The site on the GRAM domain-containing protein from Methanomicrobiales posed a problem of mixed chemistry: a single helix presented charged, small polar and hydrophobic side chains within a few turns. A nanobody covering it had to fit the nonpolar surface while compensating for any water it displaced from the polar groups.

Target sequence: MESLQEDEQIIVQDTGKSDFFGKGTLYLTTRRLVFEVGEGGLLSRSTETRIDQPVESISSFSAAGRRILVVHFEGNMEPSTLHIDNPEKWETAIRSVMVMSGGT

Starting nanobody: QVQLVESGGGLVQAGGSLRLSCAASGYTSEKWVFGWFRQAPGKEREGVAAMGPDVTFTLYADSVKGRFTISRDKGKNTVYLQMDSLKPEDTATYYCAAARVKNKPLYTLQWGQGTQVTVSS

Predicted starting complex, target first:
Amino acid sequence: MESLQEDEQIIVQDTGKSDFFGKGTLYLTTRRLVFEVGEGGLLSRSTETRIDQPVESISSFSAAGRRILVVHFEGNMEPSTLHIDNPEKWETAIRSVMVMSGGT
Amino acid sequence: QVQLVESGGGLVQAGGSLRLSCAASGYTSEKWVFGWFRQAPGKEREGVAAMGPDVTFTLYADSVKGRFTISRDKGKNTVYLQMDSLKPEDTATYYCAAARVKNKPLYTLQWGQGTQVTVSS
Repeated sequence: MESLQEDEQIIVQDTGKSDFFGKGTLYLTTRRLVFEVGEGGLLSRSTETRIDQPVESISSFSAAGRRILVVHFEGNMEPSTLHIDNPEKWETAIRSVMVMSGGT
Repeated sequence: QVQLVESGGGLVQAGGSLRLSCAASGYTSEKWVFGWFRQAPGKEREGVAAMGPDVTFTLYADSVKGRFTISRDKGKNTVYLQMDSLKPEDTATYYCAAARVKNKPLYTLQWGQGTQVTVSS
């Protein structure tokens, strides 16, 4: 993940799978949730961002089973279903970022 | 339901230390994220530190990293903010806040009443 802002830090990252976008890497930062797919070869690094949403745009999130995180974003009709290890860790992390931002 | 009471504020010289406490009452066995906030006169309230129920994640504002430490007691519903190397710009009312990890209202925080910290130069 190469587009970090100056004060932005990665909180959690792990490889996973999106039902729509396939295999990739999920990142939670101090500002946003990002899912990148694709990798280059040994000498070429190429990824495509498929999810890049500010934490403020998350309208709901939940662990749905042992390896499934379901996230709704404002304006999207369908949830993002992500297959990721330890989805309860992701719930805690997302809530912690929200608290730090002074949610209501 | 859940009530949060801050204590430990006071007057301290620059370079000094204070430890704030946030006692939660009415707390059930549900998992909570706790946060510390501060508000200086004429400024917006800002997040200072946050931590989850299992201490796996702690977050700090850049302005306090390396100087402030959030912690909690394992057997008590008490959250602490250790403030070291205090500066005059840390002067503010400090608030404790909490949210359930699985809170259905996404942005509902429970707030304390605040404790004053004044750092003299």

Numbering runs sequentially along each chain and follows no antibody scheme. All structures and binding changes were computed predictions, not measurements.

Initially, the nanobody's CDR1 and CDR2 lay against the helix, while CDR3 formed backbone hydrogen bonds to target R95 and a salt bridge to target E91. Each mutant was built from, and compared with, the best design so far, termed the template. All mutations were in the binder.

## Mutant 1

With R to D at position 100 and L to Y at position 106 in place, the target was predicted to be engaged far worse than by the template. Binder R100 had hydrogen-bonded through its backbone to target R95, whereas binder L106 had only grazed target T104. The mutant could not be placed reliably, so neither the charge reversal nor the added ring could be singled out. Both were discarded.

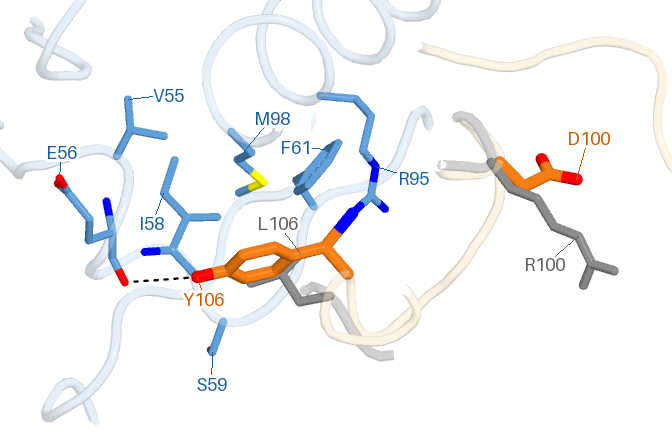
R to D at position 100 and L to Y at position 106 (old side chains gray, new orange), with target residues including F61, R95 and M98 (blue). Dashes in these pictures mark polar contacts in a single prediction; the description keeps to bonds found in a majority of the models.

## Mutant 2

The binder was modified through A to V at position 50 and G to S at position 52, and its predicted affinity rose. In CDR2, A50 had reached only target M100, whereas V50 also met target S96 and V99. Position 52 remained in marginal contact. Fuller hydrophobic packing by valine was a plausible cause, although it was not tested alone. This mutant became the template.

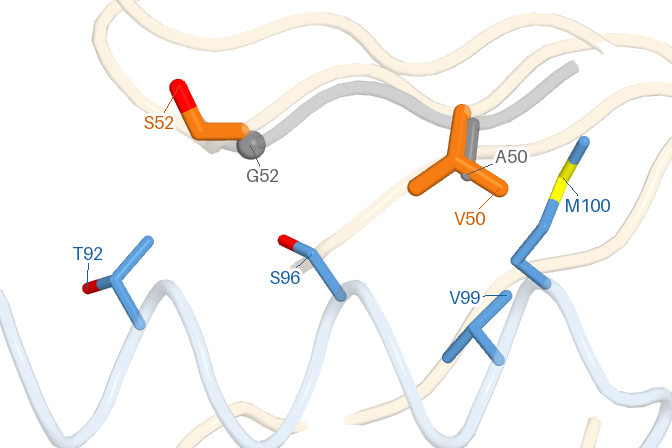
A to V at position 50 and G to S at position 52, with target T92, S96, V99 and M100.

## Mutant 3

F to G at position 57 and K to S at position 102, when placed in the template, shifted predicted binding unfavorably. Glycine removed a CDR2 ring that had rested on target I11, A93 and S96. In CDR3, the salt bridge to target E91 gave way to a backbone hydrogen bond with target R95. Either loss could have been responsible, and the template was retained.

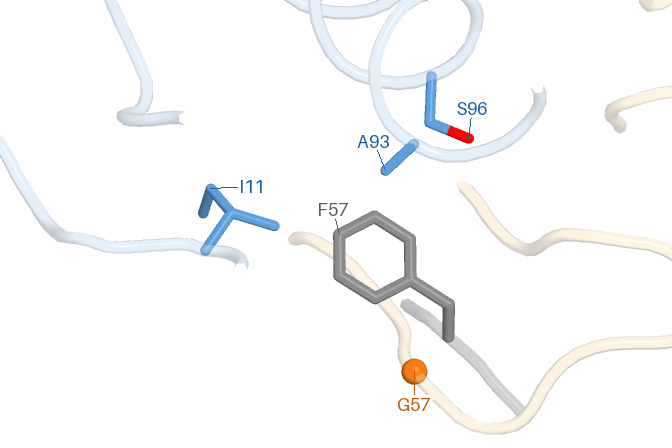
F to G at position 57, with target I11, A93 and S96.

## Mutant 4

Judged against the template, the mutant with T to E at position 56 and N to D at position 103 had a firmer predicted hold. In CDR2, E56 lay against target K89, where threonine had lacked a stable contact. In CDR3, D103 preserved the backbone hydrogen bond to target R95. Placing acids near these basic residues may have improved charge complementarity. Both mutations were carried forward.

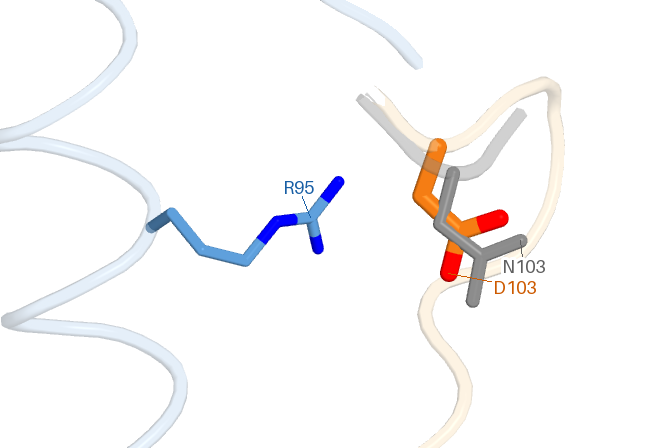
N to D at position 103, with target R95.

## Mutant 5

The predicted effect of E to H at position 56 and L to R at position 59 was detrimental. Histidine lost the contact with target K89. Binder L59 had nestled against target I11, S96, V97 and M100, but arginine only brushed I11 and M100, suggesting that a charge suited this largely nonpolar patch poorly. The hydrogen bond from binder K65 to target Q9 also disappeared. Neither mutation was kept.

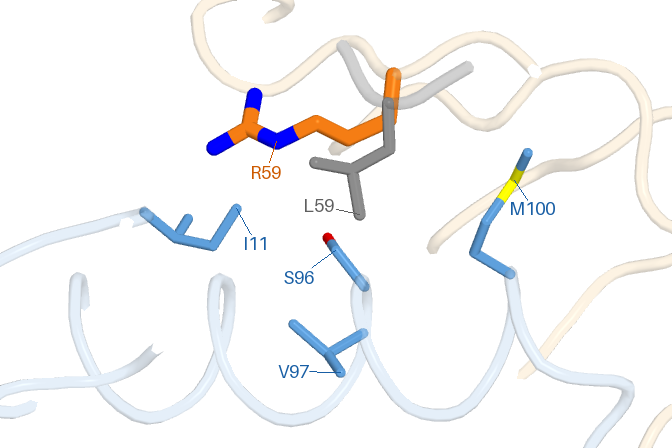
L to R at position 59, with target I11, S96, V97 and M100.

## Mutant 6

With R to Y at position 100 and V to T at position 101, the modelled association seemed to deteriorate sharply. Both CDR3 positions lost their backbone hydrogen bonds to target R95, and valine's packing against target E91 and T92 vanished. Since the backbone chemistry was unchanged, the loop had probably shifted, consistent with new contacts from binder P105 to target S60 and binder Y107 to target M98. The template stood.

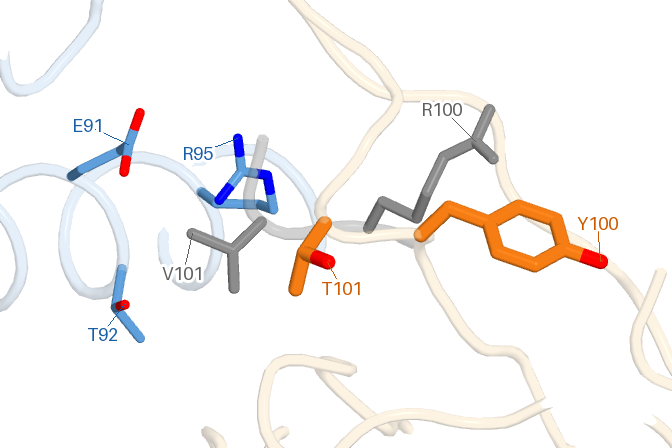
R to Y at position 100 and V to T at position 101, with target E91, T92 and R95.

## Mutant 7

With P to I at position 53 and K to A at position 102 in place, predicted engagement was worse than with the template. Proline in CDR2 had touched target T92, and lysine had paired with target E91, but neither replacement made a lasting contact. As in mutant 3, removing the salt bridge was a possible cause. The mutant was set aside.

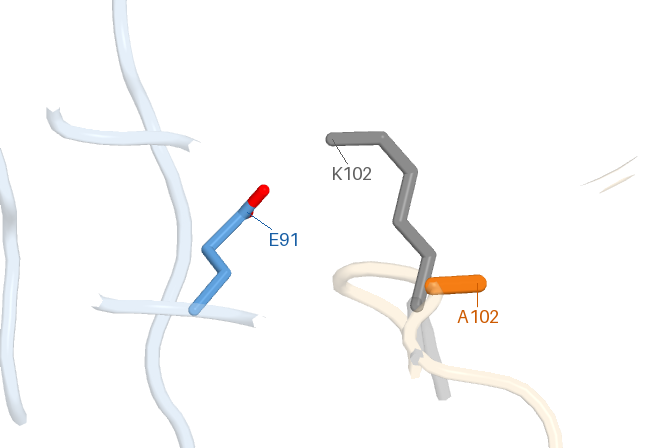
K to A at position 102, with target E91.

## Mutant 8

The binder was modified through V to I at position 33, and its predicted affinity held roughly steady. The larger CDR1 residue still met target R95 and S96, but no longer V99. Binder R100 lost its hydrogen bond to target R95 and binder V101 left target E91, while binder Y107 gained target M98. The extra carbon apparently redistributed contacts without net benefit, and valine was retained.

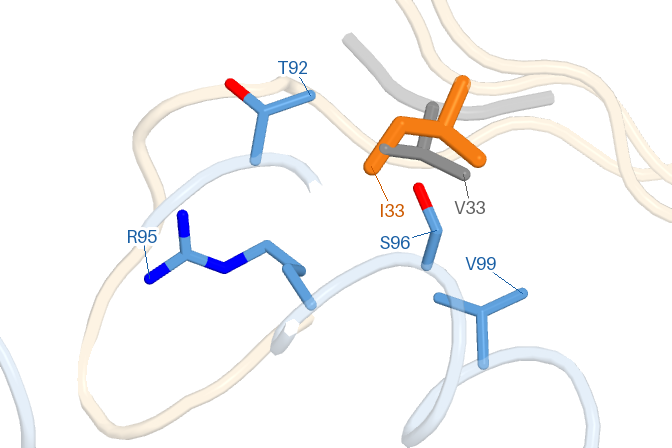
V to I at position 33, with target T92, R95, S96 and V99.

## Mutant 9

E to L at position 56 and Y to R at position 107, when placed in the template, left predicted binding about where it was. Leucine gave up the contact with target K89, and position 107 exchanged packing against target R95 for a hydrogen bond to the backbone of target I58. Neighboring binder L106 newly engaged target S59, F61 and R95. These CDR3 gains may have offset the losses. The template was unchanged.

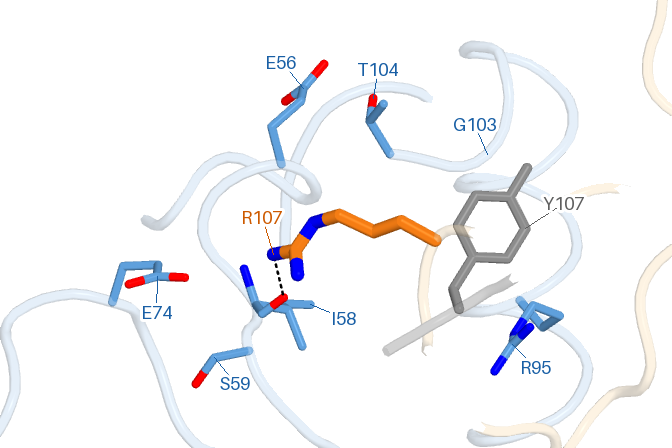
Y to R at position 107, with target residues including I58, S59 and R95.

## Mutant 10

Relative to the template, the mutant with P to R at position 53 and K to T at position 102 had a looser predicted hold. Arginine found no stable partner. Threonine hydrogen-bonded to target R95, but the salt bridge to target E91 was lost, as was the bond from binder V101 to target R95. A neutral polar group thus seemed a poor substitute for lysine, although position 53 may have contributed. Both mutations were dropped.

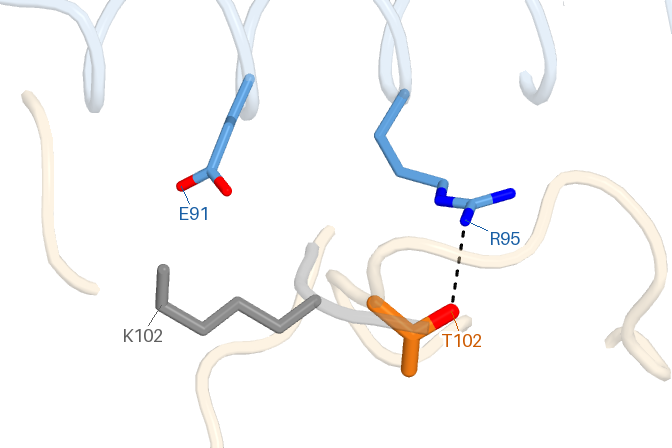
K to T at position 102, with target E91 and R95.

## Mutant 11

The computed effect of V to A at position 33 and V to I at position 101 was severely detrimental. Binder V33 had covered target R95, S96 and V99, and binder V101 had fitted against target E91 and T92. Shrinking one while enlarging the other may have spoiled the fit along the helix, but no reliable arrangement emerged to show how. Both valines were retained.

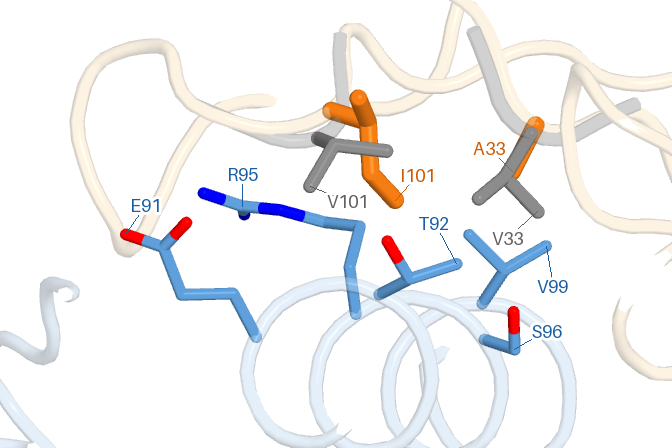
V to A at position 33 and V to I at position 101, with target E91, T92, R95, S96 and V99.

## Mutant 12

With V to A at position 50 and R to S at position 100, the predicted association appeared to weaken greatly. Alanine again reached only target M100, giving up S96 and V99. Serine kept the backbone hydrogen bond to target R95, yet binder K102 lost its salt bridge to target E91. Reduced packing, an indirect role of arginine in positioning CDR3, or both could explain the decline. The mutant was discarded.

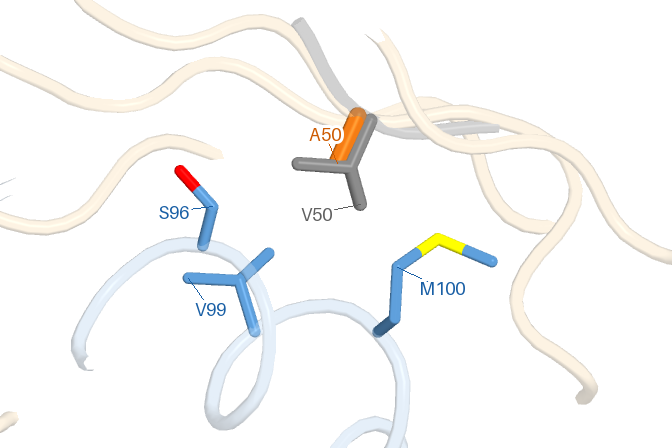
V to A at position 50, with target S96, V99 and M100.

## Mutant 13

With P to D at position 53 in place, the target was predicted to be engaged better than by the template. Aspartate made no persistent contact, forfeiting proline's packing against target T92, and binder K65 lost its bond to target Q9. However, binder E56 now formed a salt bridge with target K89. The benefit was probably indirect, arising from a freer CDR2 backbone or added negative charge. This mutant became the template.

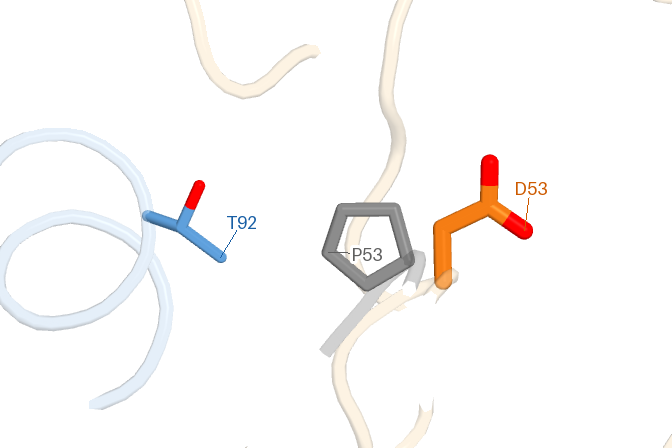
P to D at position 53, with target T92.

## Mutant 14

The binder was modified through S to Q at position 52, and its computed affinity stayed about level. Serine had only skimmed the helix, whereas the longer glutamine hydrogen-bonded to target R95, S96 and the backbone of T92. Meanwhile, binder E56 lost its salt bridge to target K89, and binder V33 left target S96. The new bonds apparently only balanced these losses, and serine was kept.

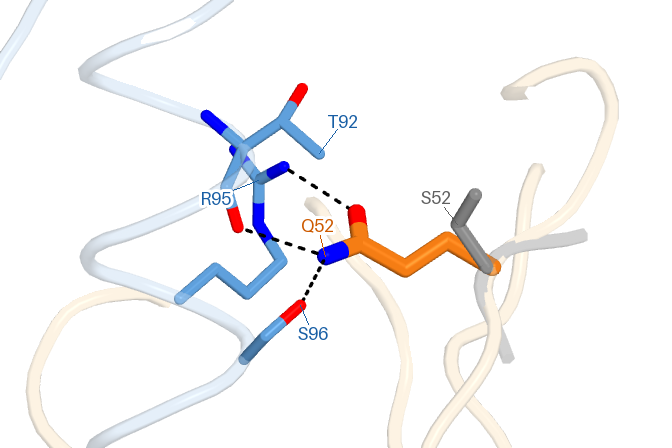
S to Q at position 52, with the old binder superposed on the new pose beside target T92, R95 and S96.

## Mutant 15

L to V at position 109, when placed in the template, left predicted binding essentially unchanged. Leucine in CDR3 had leaned on target V99, while the shorter valine only grazed target T104. The lost contact therefore seemed to contribute little. The mutation was not adopted.

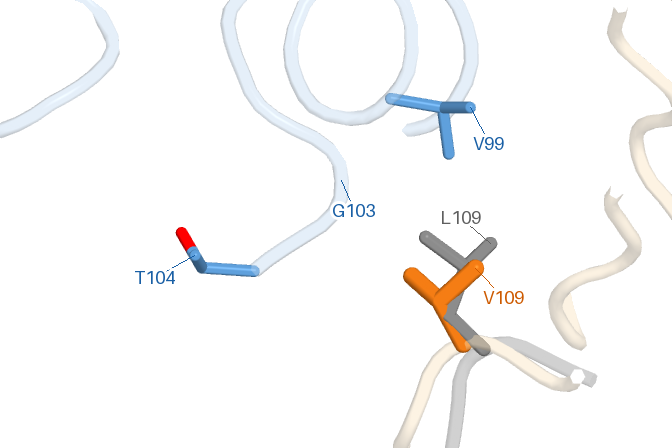
L to V at position 109, with target V99, G103 and T104.

## Mutant 16

Judged against the template, the mutant with D to Q at position 103 and Y to T at position 107 had a predicted hold neither clearly firmer nor looser. In this template, binder D103 formed a salt bridge with target R95 and a hydrogen bond to the backbone of target F61. Glutamine kept neither, and threonine lost tyrosine's packing against target R95. The contacts did not explain this tolerance. The template was retained.

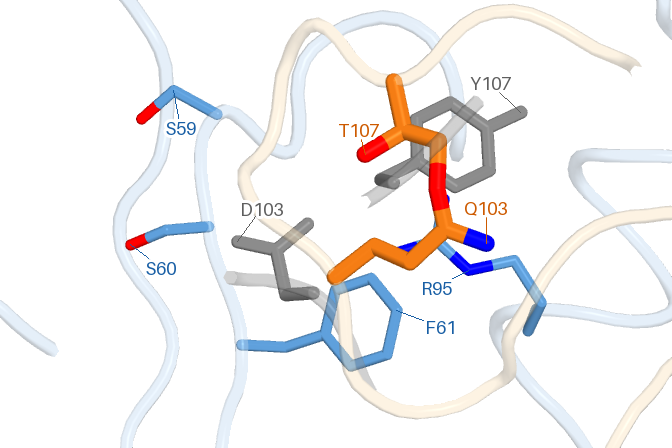
D to Q at position 103 and Y to T at position 107, with target S59, S60, F61 and R95.

## Resulting design

Mutant 13 was the best design overall and was predicted to bind far better than the starting nanobody. It carried A to V at position 50, G to S at 52, P to D at 53, T to E at 56 and N to D at 103.

Final sequence: QVQLVESGGGLVQAGGSLRLSCAASGYTSEKWVFGWFRQAPGKEREGVAVMSDDVEFTLYADSVKGRFTISRDKGKNTVYLQMDSLKPEDTATYYCAAARVKDKPLYTLQWGQGTQVTVSS

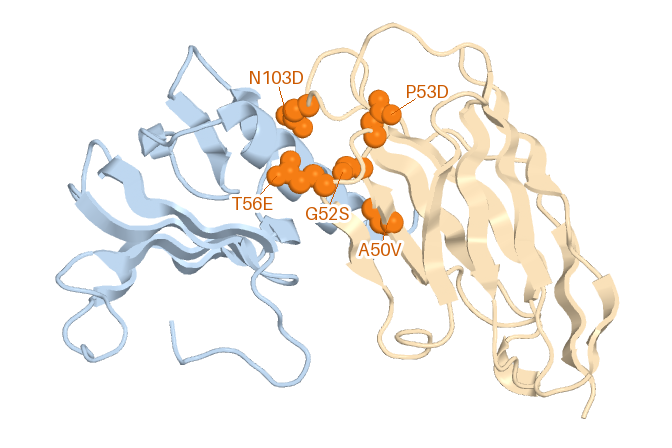
The final complex, with the target pale blue, the binder pale orange and side chains that differ from the start as orange spheres.

The predictions favored a hydrophobic binder surface of V33, V50, F57 and L59 against target I11 and the helix through M100. Alongside it, they favored binder R100 and V101, whose backbones bonded to target R95, and a lysine at binder position 102 opposite target E91. Aspartate at binder position 53 gave the only gain isolated to one mutation. Acids at binder positions 56 and 103, facing target K89 and R95, helped jointly, although each could be replaced alongside a mutation at 107 without clear cost. Isoleucine at binder position 33, glutamine at 52 and valine at 109 were tolerated.

The predictions argued against shrinking binder residues 33, 50 or 57, introducing arginine at 59, or altering 100 to 102, although all of this evidence came from paired mutations. They favored close nonpolar packing along the helix, bordered by complementary charges, over simply adding hydrogen bonds.